Designing a minibinder against an ABC transporter from Alcanivorax hongdengensis

The target, possibly a single domain of the transporter: MDEAERCHRLAILQRGRLMTEGSPEQLKHELPAVPLLVQTPTPRKAQQVIRDLDGVFSSVQIGASLRVLVTEADRQQTIDQALRRAGINASVAPTDANLEDVFVAATHHQQAREGQPS

The starting binder, a miniprotein of 91 residues: PSRREELDELFRRVIERLGAAIREMGLGVEVLPRAVLELHPSPEVSTITVRFYLADGRVIVRTFEIDPRLSVAESADRIMADLRAVLRRLQ

Predicted structure:
């Protein structure tokens, strides 16, 4: 039963072009980015601070949280420091990748970056 | 070809043909920023699901049960007829 998930295939189209394709697990595993969760009572202010930092692909508000997609894991400390300097009460931690993260990463690179064998 | 190879080929054809249709109809990011296609193989009934994420926030979902008695070409034609009808409503 668990083998069915590995046989499942996804494809993402933007502007009628194939941006990425693969299994859910392959796409999330090979994500060339690190998803972070920022929890804060002031998510809009936090987003304004974060959006222009080096190595930030995107930030999306979900309730009182932001999902922030960054180039590499050391950006966690950079974001934490920037929020502290701005006086923003927040916690920043890694979170599990999802398929929206895959879409965002592929769109920012303007080409499919498939690391999986076909 | 095996059943899985036929499902993979069907999926490839639908991806290619849907992409071409979106481009031919001029549906840019201001109307249809994203479409996600999903192949669910199953010993009972395999499906293809297509989700159109519209710029206004709506999501249109179509799910197609694959009839193993049809050829890949027949299945692709039936799926694409439905998907083109969806796209025409967005123009």

The site centres on a target strand running from His8 to Gln14, with Cys7 in the loop before it, Arg15 and Gly16 in the turn after it, and helices nearby. The binder's first strand pairs with this strand through backbone hydrogen bonds, while its first helix lies against the target's Arg9, Ala11, Leu13 and Gly16. All structures and binding effects here are computed, and none is measured.

Edits always name binder residues. Each variant is made from, and compared with, the current lead, which at first is the starting binder.

Upon Asp8→Asn, the complex is predicted to form about as readily. In the first helix, Asp8 makes a salt bridge with target Arg9, whereas Asn hydrogen-bonds to that arginine and packs against it. A neutral polar partner seems to serve equally well, and the lead is unchanged.

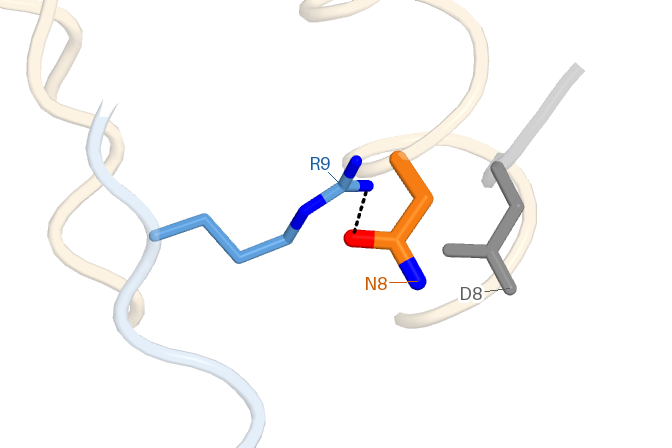
Asp8→Asn beside target Arg9, with the old side chain gray, the new one orange and target residues blue. The close-ups each come from a single predicted structure, whose polar contacts are dashed; the description keeps to bonds found in a majority of the models.

We expect Ala35→Val to leave binding essentially unchanged. This strand position hydrogen-bonds to target Leu13 through its backbone, which either residue can do. Valine adds no new contact and is not kept.

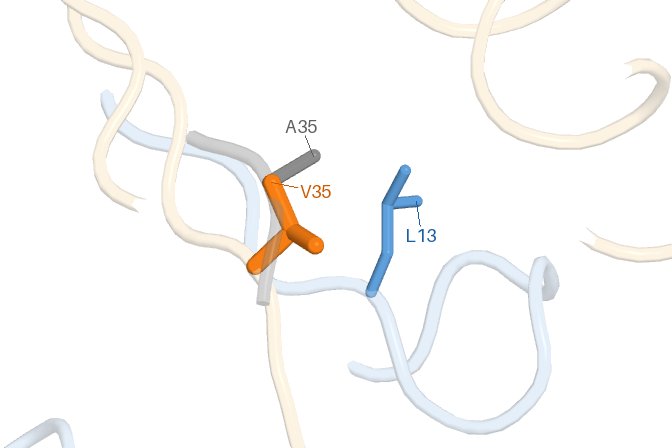
Ala35→Val with target Leu13.

The Leu18→Ala + His40→Tyr + Tyr53→His variant is predicted to bind more strongly than the current lead. In the helix, Ala18 gives up most of the leucine's contact with target Leu13. At the end of the first strand, His40 rests on target His8, whereas Tyr40 packs on target Arg6 and Cys7 and hydrogen-bonds to the backbone of Glu3. Position 53, in the second strand, has no consistent contact before or after. The tyrosine's reach is a plausible cause, but the edits are not separated. All three enter the lead.

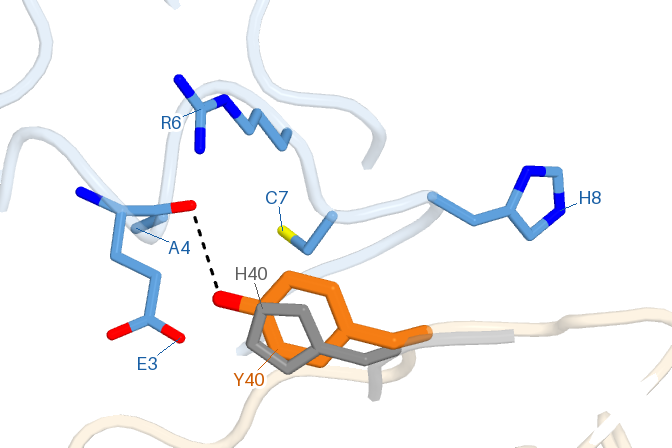
His40→Tyr among target Glu3, Ala4, Arg6, Cys7 and His8.

For Ile15→Val, the modelled interface binds much the same. Both side chains pack from the helix onto target Ala11, so the extra carbon of isoleucine appears dispensable. The lead keeps Ile15.

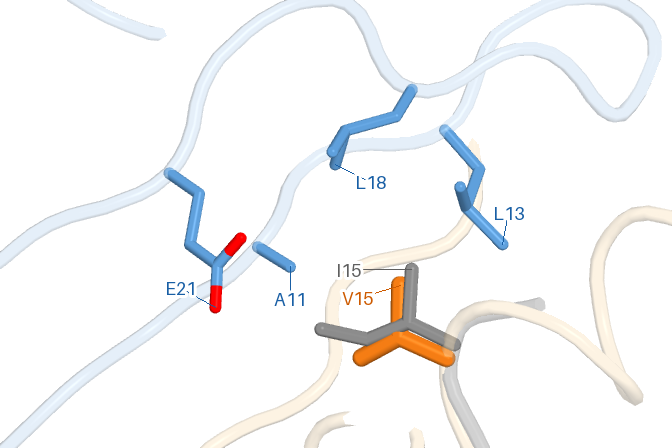
Ile15→Val near target Ala11, Leu13, Leu18 and Glu21.

With Ile22→Leu in place, the binder is predicted to hold the target as before. Either isomer covers target Gly16 at the turn, which suggests that the branching pattern matters little here. Ile22 stays.

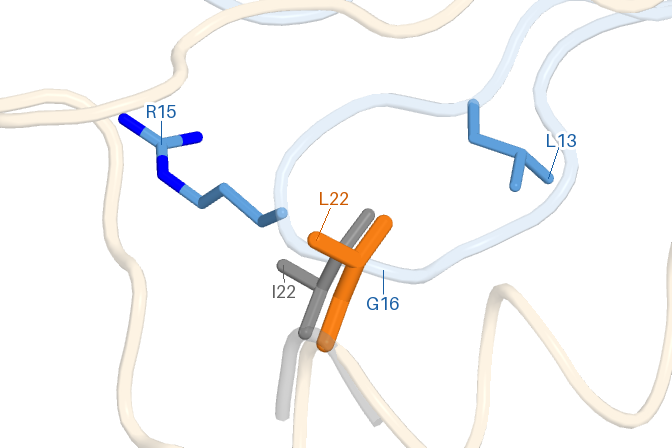
Ile22→Leu near target Leu13, Arg15 and Gly16.

Upon Ala35→Ile, the computed complex forms about as readily. As with valine, the backbone bond to target Leu13 persists and the extra bulk finds no new partner. The edit is dropped.

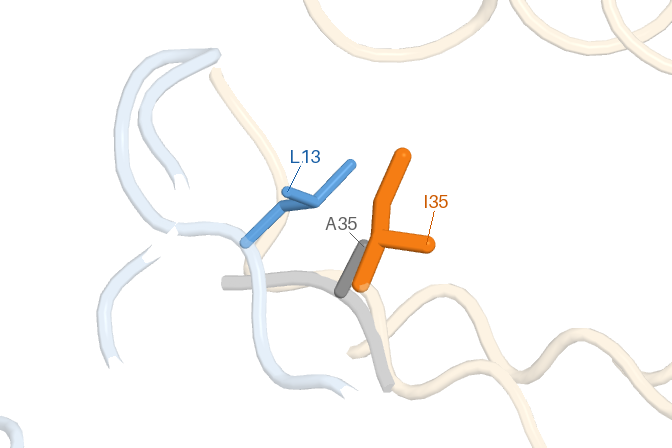
Ala35→Ile with target Leu13.

Our prediction is that Arg23→Met + Leu37→Met + Arg51→Gly weakens binding greatly. In the lead, Arg23 in the helix hydrogen-bonds to the backbone of target Gly16. Leu37 pairs with target Ala11 and packs on Leu13, and Arg51 in the second strand forms a salt bridge with target Glu3. The variant cannot be placed reliably on the target, so its contacts are unknown. Glycine removes the salt bridge and generally destabilizes strands, but no single edit can be blamed. The lead stands.

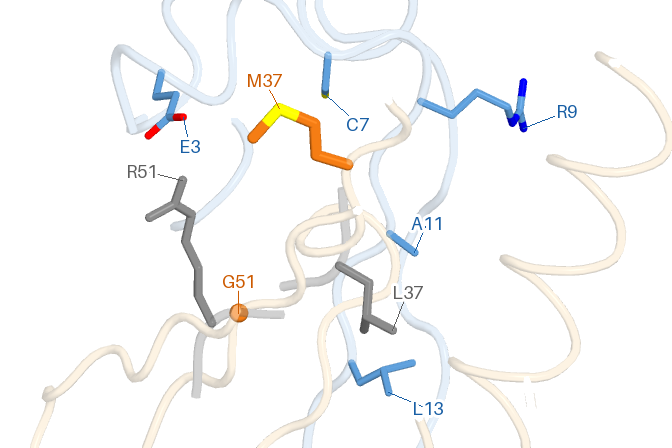
Leu37→Met and Arg51→Gly, laid onto the earlier design's pose, with target Glu3, Cys7, Arg9, Ala11 and Leu13.

The Gly19→Ala variant is computed to bind about as strongly as the current lead. Glycine only grazes target Leu13 and Gly16, while alanine packs on both. The helix evidently has room for a methyl group, but the added contact brings no clear gain and is not carried forward.

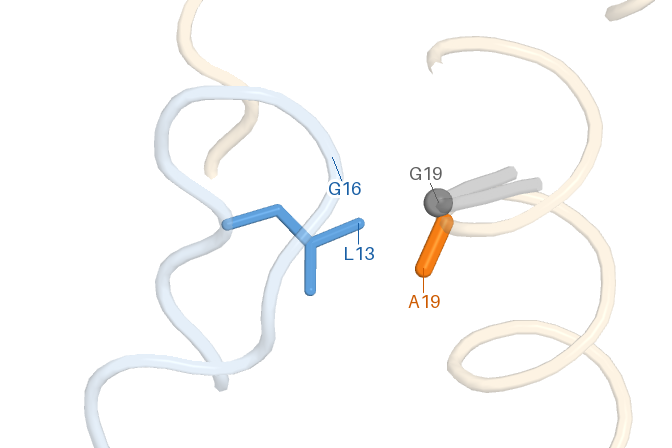
Gly19→Ala with target Leu13 and Gly16.

For Arg23→Ala, the interface is expected to bind no differently. Alanine loses the hydrogen bond to target Gly16 and the packing on Gly16 and Arg17, but it also removes a positive charge from beside target Arg17. These effects may cancel. Arg23 stays, although its loss alone seems unlikely to explain the earlier triple variant.

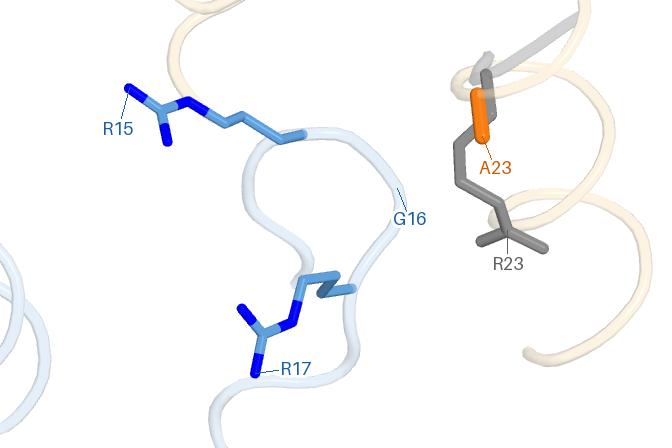
Arg23→Ala near target Arg15, Gly16 and Arg17.

Once Arg34→Ala is made, the binder is predicted to grip the target more tightly. Both residues, at the start of the first strand, pack on target Phe103, so the contacts do not explain the gain. Perhaps a small nonpolar group sits more comfortably by that ring than a long, charged one. This variant becomes the lead.

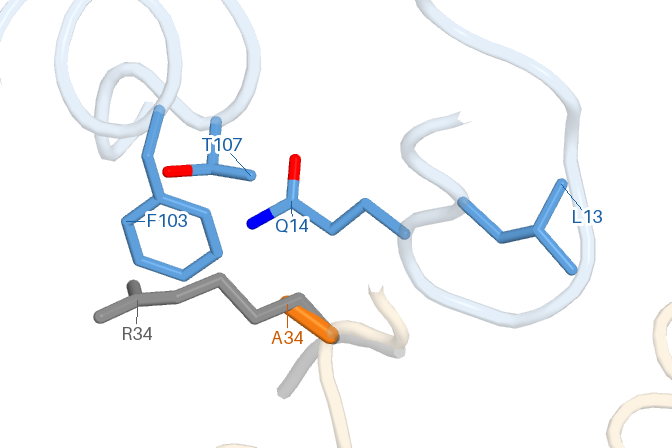
Arg34→Ala near target Leu13, Gln14, Phe103 and Thr107.

Upon Tyr40→Asp, the complex is predicted to form less readily. Tyrosine lies against target Glu3, Arg6 and Cys7 and hydrogen-bonds to the Glu3 backbone. The short aspartate loses all of this and merely brushes target His8. This single edit supports the value of a large ring here, and Tyr40 is retained.

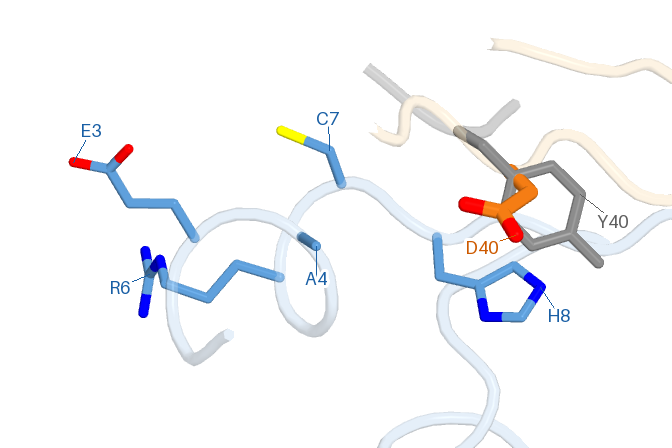
Tyr40→Asp among target Glu3, Ala4, Arg6, Cys7 and His8.

We expect Ala35→Leu to strengthen binding. In this lead, alanine already packs on target Leu13 as well as bonding to its backbone, and leucine does both too. The gains are nearby, where the binder's loop meets target Gln14 through Val29 packing and a Pro33 backbone hydrogen bond, although binder Phe11 loses touch with target Ala11. Leucine, which branches farther from the backbone than valine or isoleucine, may seat this end of the strand better, though those two were tried in earlier leads. Leu35 joins the lead.

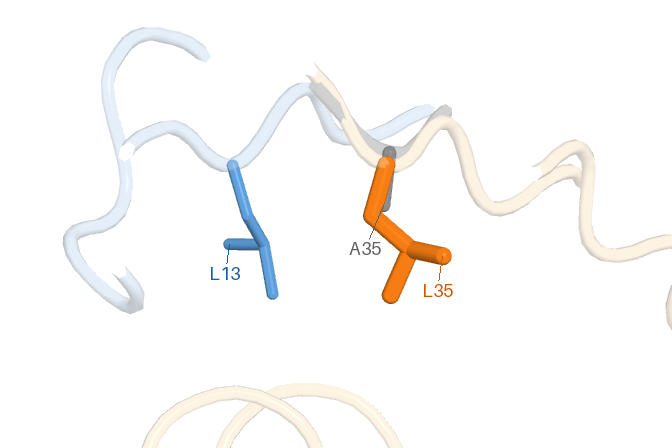
Ala35→Leu with target Leu13.

The Ala18→Leu + Leu35→Ala + His53→Glu variant is modelled as binding less strongly than the current lead. Leucine at 18 regains packing on target Leu13, while alanine at 35 loses it. His53, which in this lead rests on target Phe103, gives way to a glutamate with no lasting contact. Undoing Leu35 probably contributes, and a carboxylate is a poor partner for a phenyl ring, but their shares are unknown. None of these edits is kept.

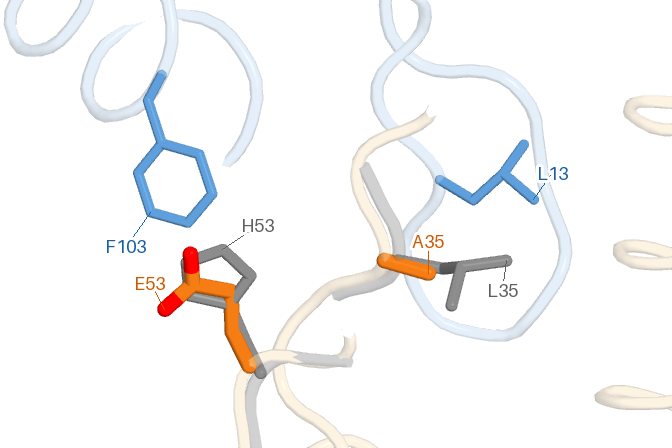
Leu35→Ala and His53→Glu with target Leu13 and Phe103.

For Ile15→Arg + Leu35→Ala + Val36→Tyr, the predicted interface binds far worse. Arg15 keeps the contact with target Ala11, reaches target Leu18 and adds a salt bridge to target Glu21. Ala35 still touches target Leu13, but the loop's contacts with target Gln14 disappear. Val36 packs on target Ile12 and Phe103, whereas tyrosine trades Phe103 for Leu10. The ring may be too bulky for that spot, compounding the loss of Leu35. The lead is unchanged.

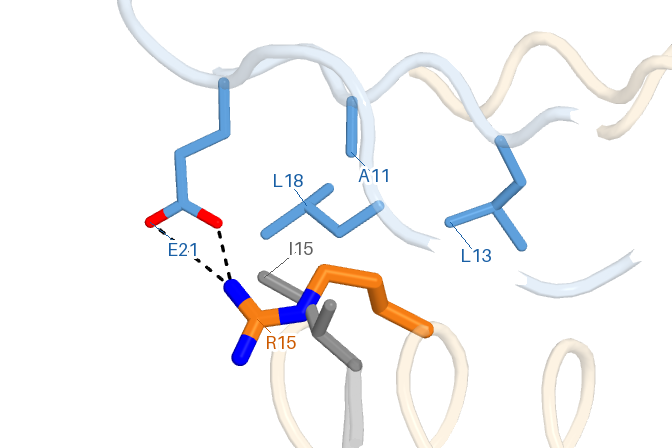
Ile15→Arg near target Ala11, Leu13, Leu18 and Glu21.

With Leu35→Ala + Leu39→Asn + Pro41→Glu, the binder is expected to hold the target much more loosely. Leu39 pairs through its backbone with target His8 and Arg9, while Asn39 has only a hydrogen bond to His8. Glu41 loses the proline's packing on target His8, and Ala35 leaves target Leu13 for Phe103. The whole binder shifts, and its loop parts from target Gln14 and Arg15. The strand pairing seems to have loosened at both ends, though we cannot assign this to one edit. The variant is set aside.

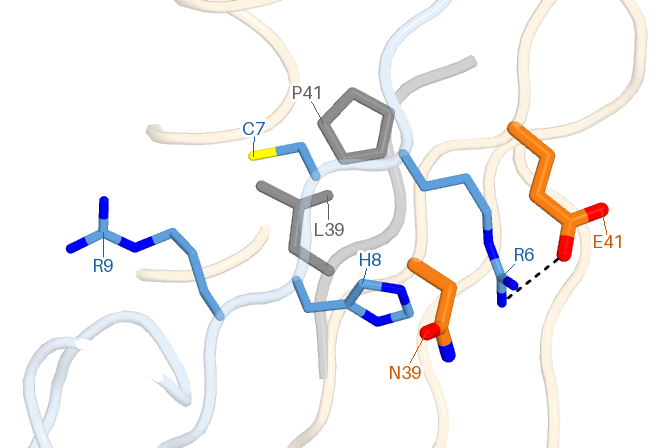
Leu39→Asn and Pro41→Glu near target Arg6, Cys7, His8 and Arg9.

Upon Ile15→Arg alone, the complex is predicted to form about as readily. Arginine again keeps the isoleucine's contact with target Ala11 and extends to target Leu18 and Glu21. Its salt bridge with Glu21 may only repay the cost of ordering a flexible, charged side chain. This points to the edits at 35 and 36 as the likelier cause of the earlier large loss. Ile15 remains.

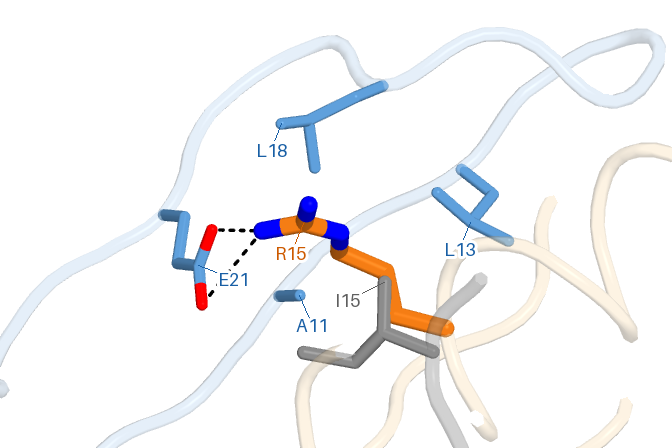
Ile15→Arg on its own, with target Ala11, Leu13, Leu18 and Glu21.

We predict that Arg4→Lys leaves binding about the same. Near the start of the helix, arginine packs on target His8, which lysine scarcely reaches. That peripheral contact appears to contribute little, and the lead keeps Arg4.

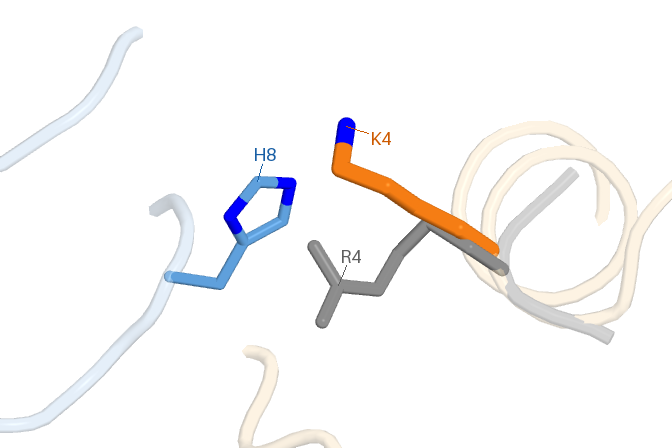
Arg4→Lys beside target His8.

The best design overall carries Leu18→Ala + Arg34→Ala + Ala35→Leu + His40→Tyr + Tyr53→His. It is predicted to bind far better than the starting binder, with a confidently modelled interface.

Its sequence: PSRREELDELFRRVIERAGAAIREMGLGVEVLPALVLELYPSPEVSTITVRFHLADGRVIVRTFEIDPRLSVAESADRIMADLRAVLRRLQ

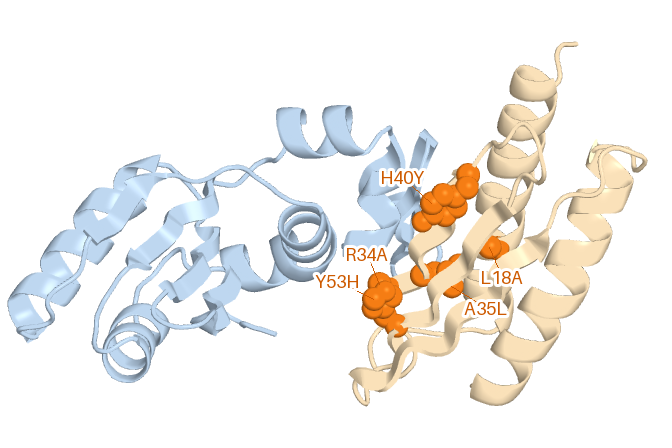
The final complex, with the target pale blue, the binder pale orange and side chains that differ from the start as orange spheres.

The predictions favor a binder whose strand pairs along the target's edge, with binder positions 35, 37 and 39 bonding to the backbone of target Leu13, Ala11, and His8 and Arg9. The clearest side-chain preferences lie at the ends of that strand: a small alanine at 34 by target Phe103, leucine at 35 against target Leu13, and tyrosine at 40 reaching target Glu3, Arg6 and Cys7. The best design also has a compact Val36 on target Ile12 and Phe103, Leu37 on Leu13, Pro41 on His8 and His53 on Phe103, although none of these is tested alone. The binder's helix covers the target from Arg9 to Gly16 and is more tolerant, with the single edits at 4, 8, 15, 19, 22 and 23 changing little.

The models disfavor a long, charged residue at 34, a return to alanine at 35 and a short acid at 40. Evidence from combined edits also suggests caution with a bulky ring at 36, methionine at 37, polar residues at 39 and 41, glycine at 51 and an acid at 53. Neither salt bridge examined from the helix offers a predicted advantage, so the fit of the paired strand and its side chains deserves attention first.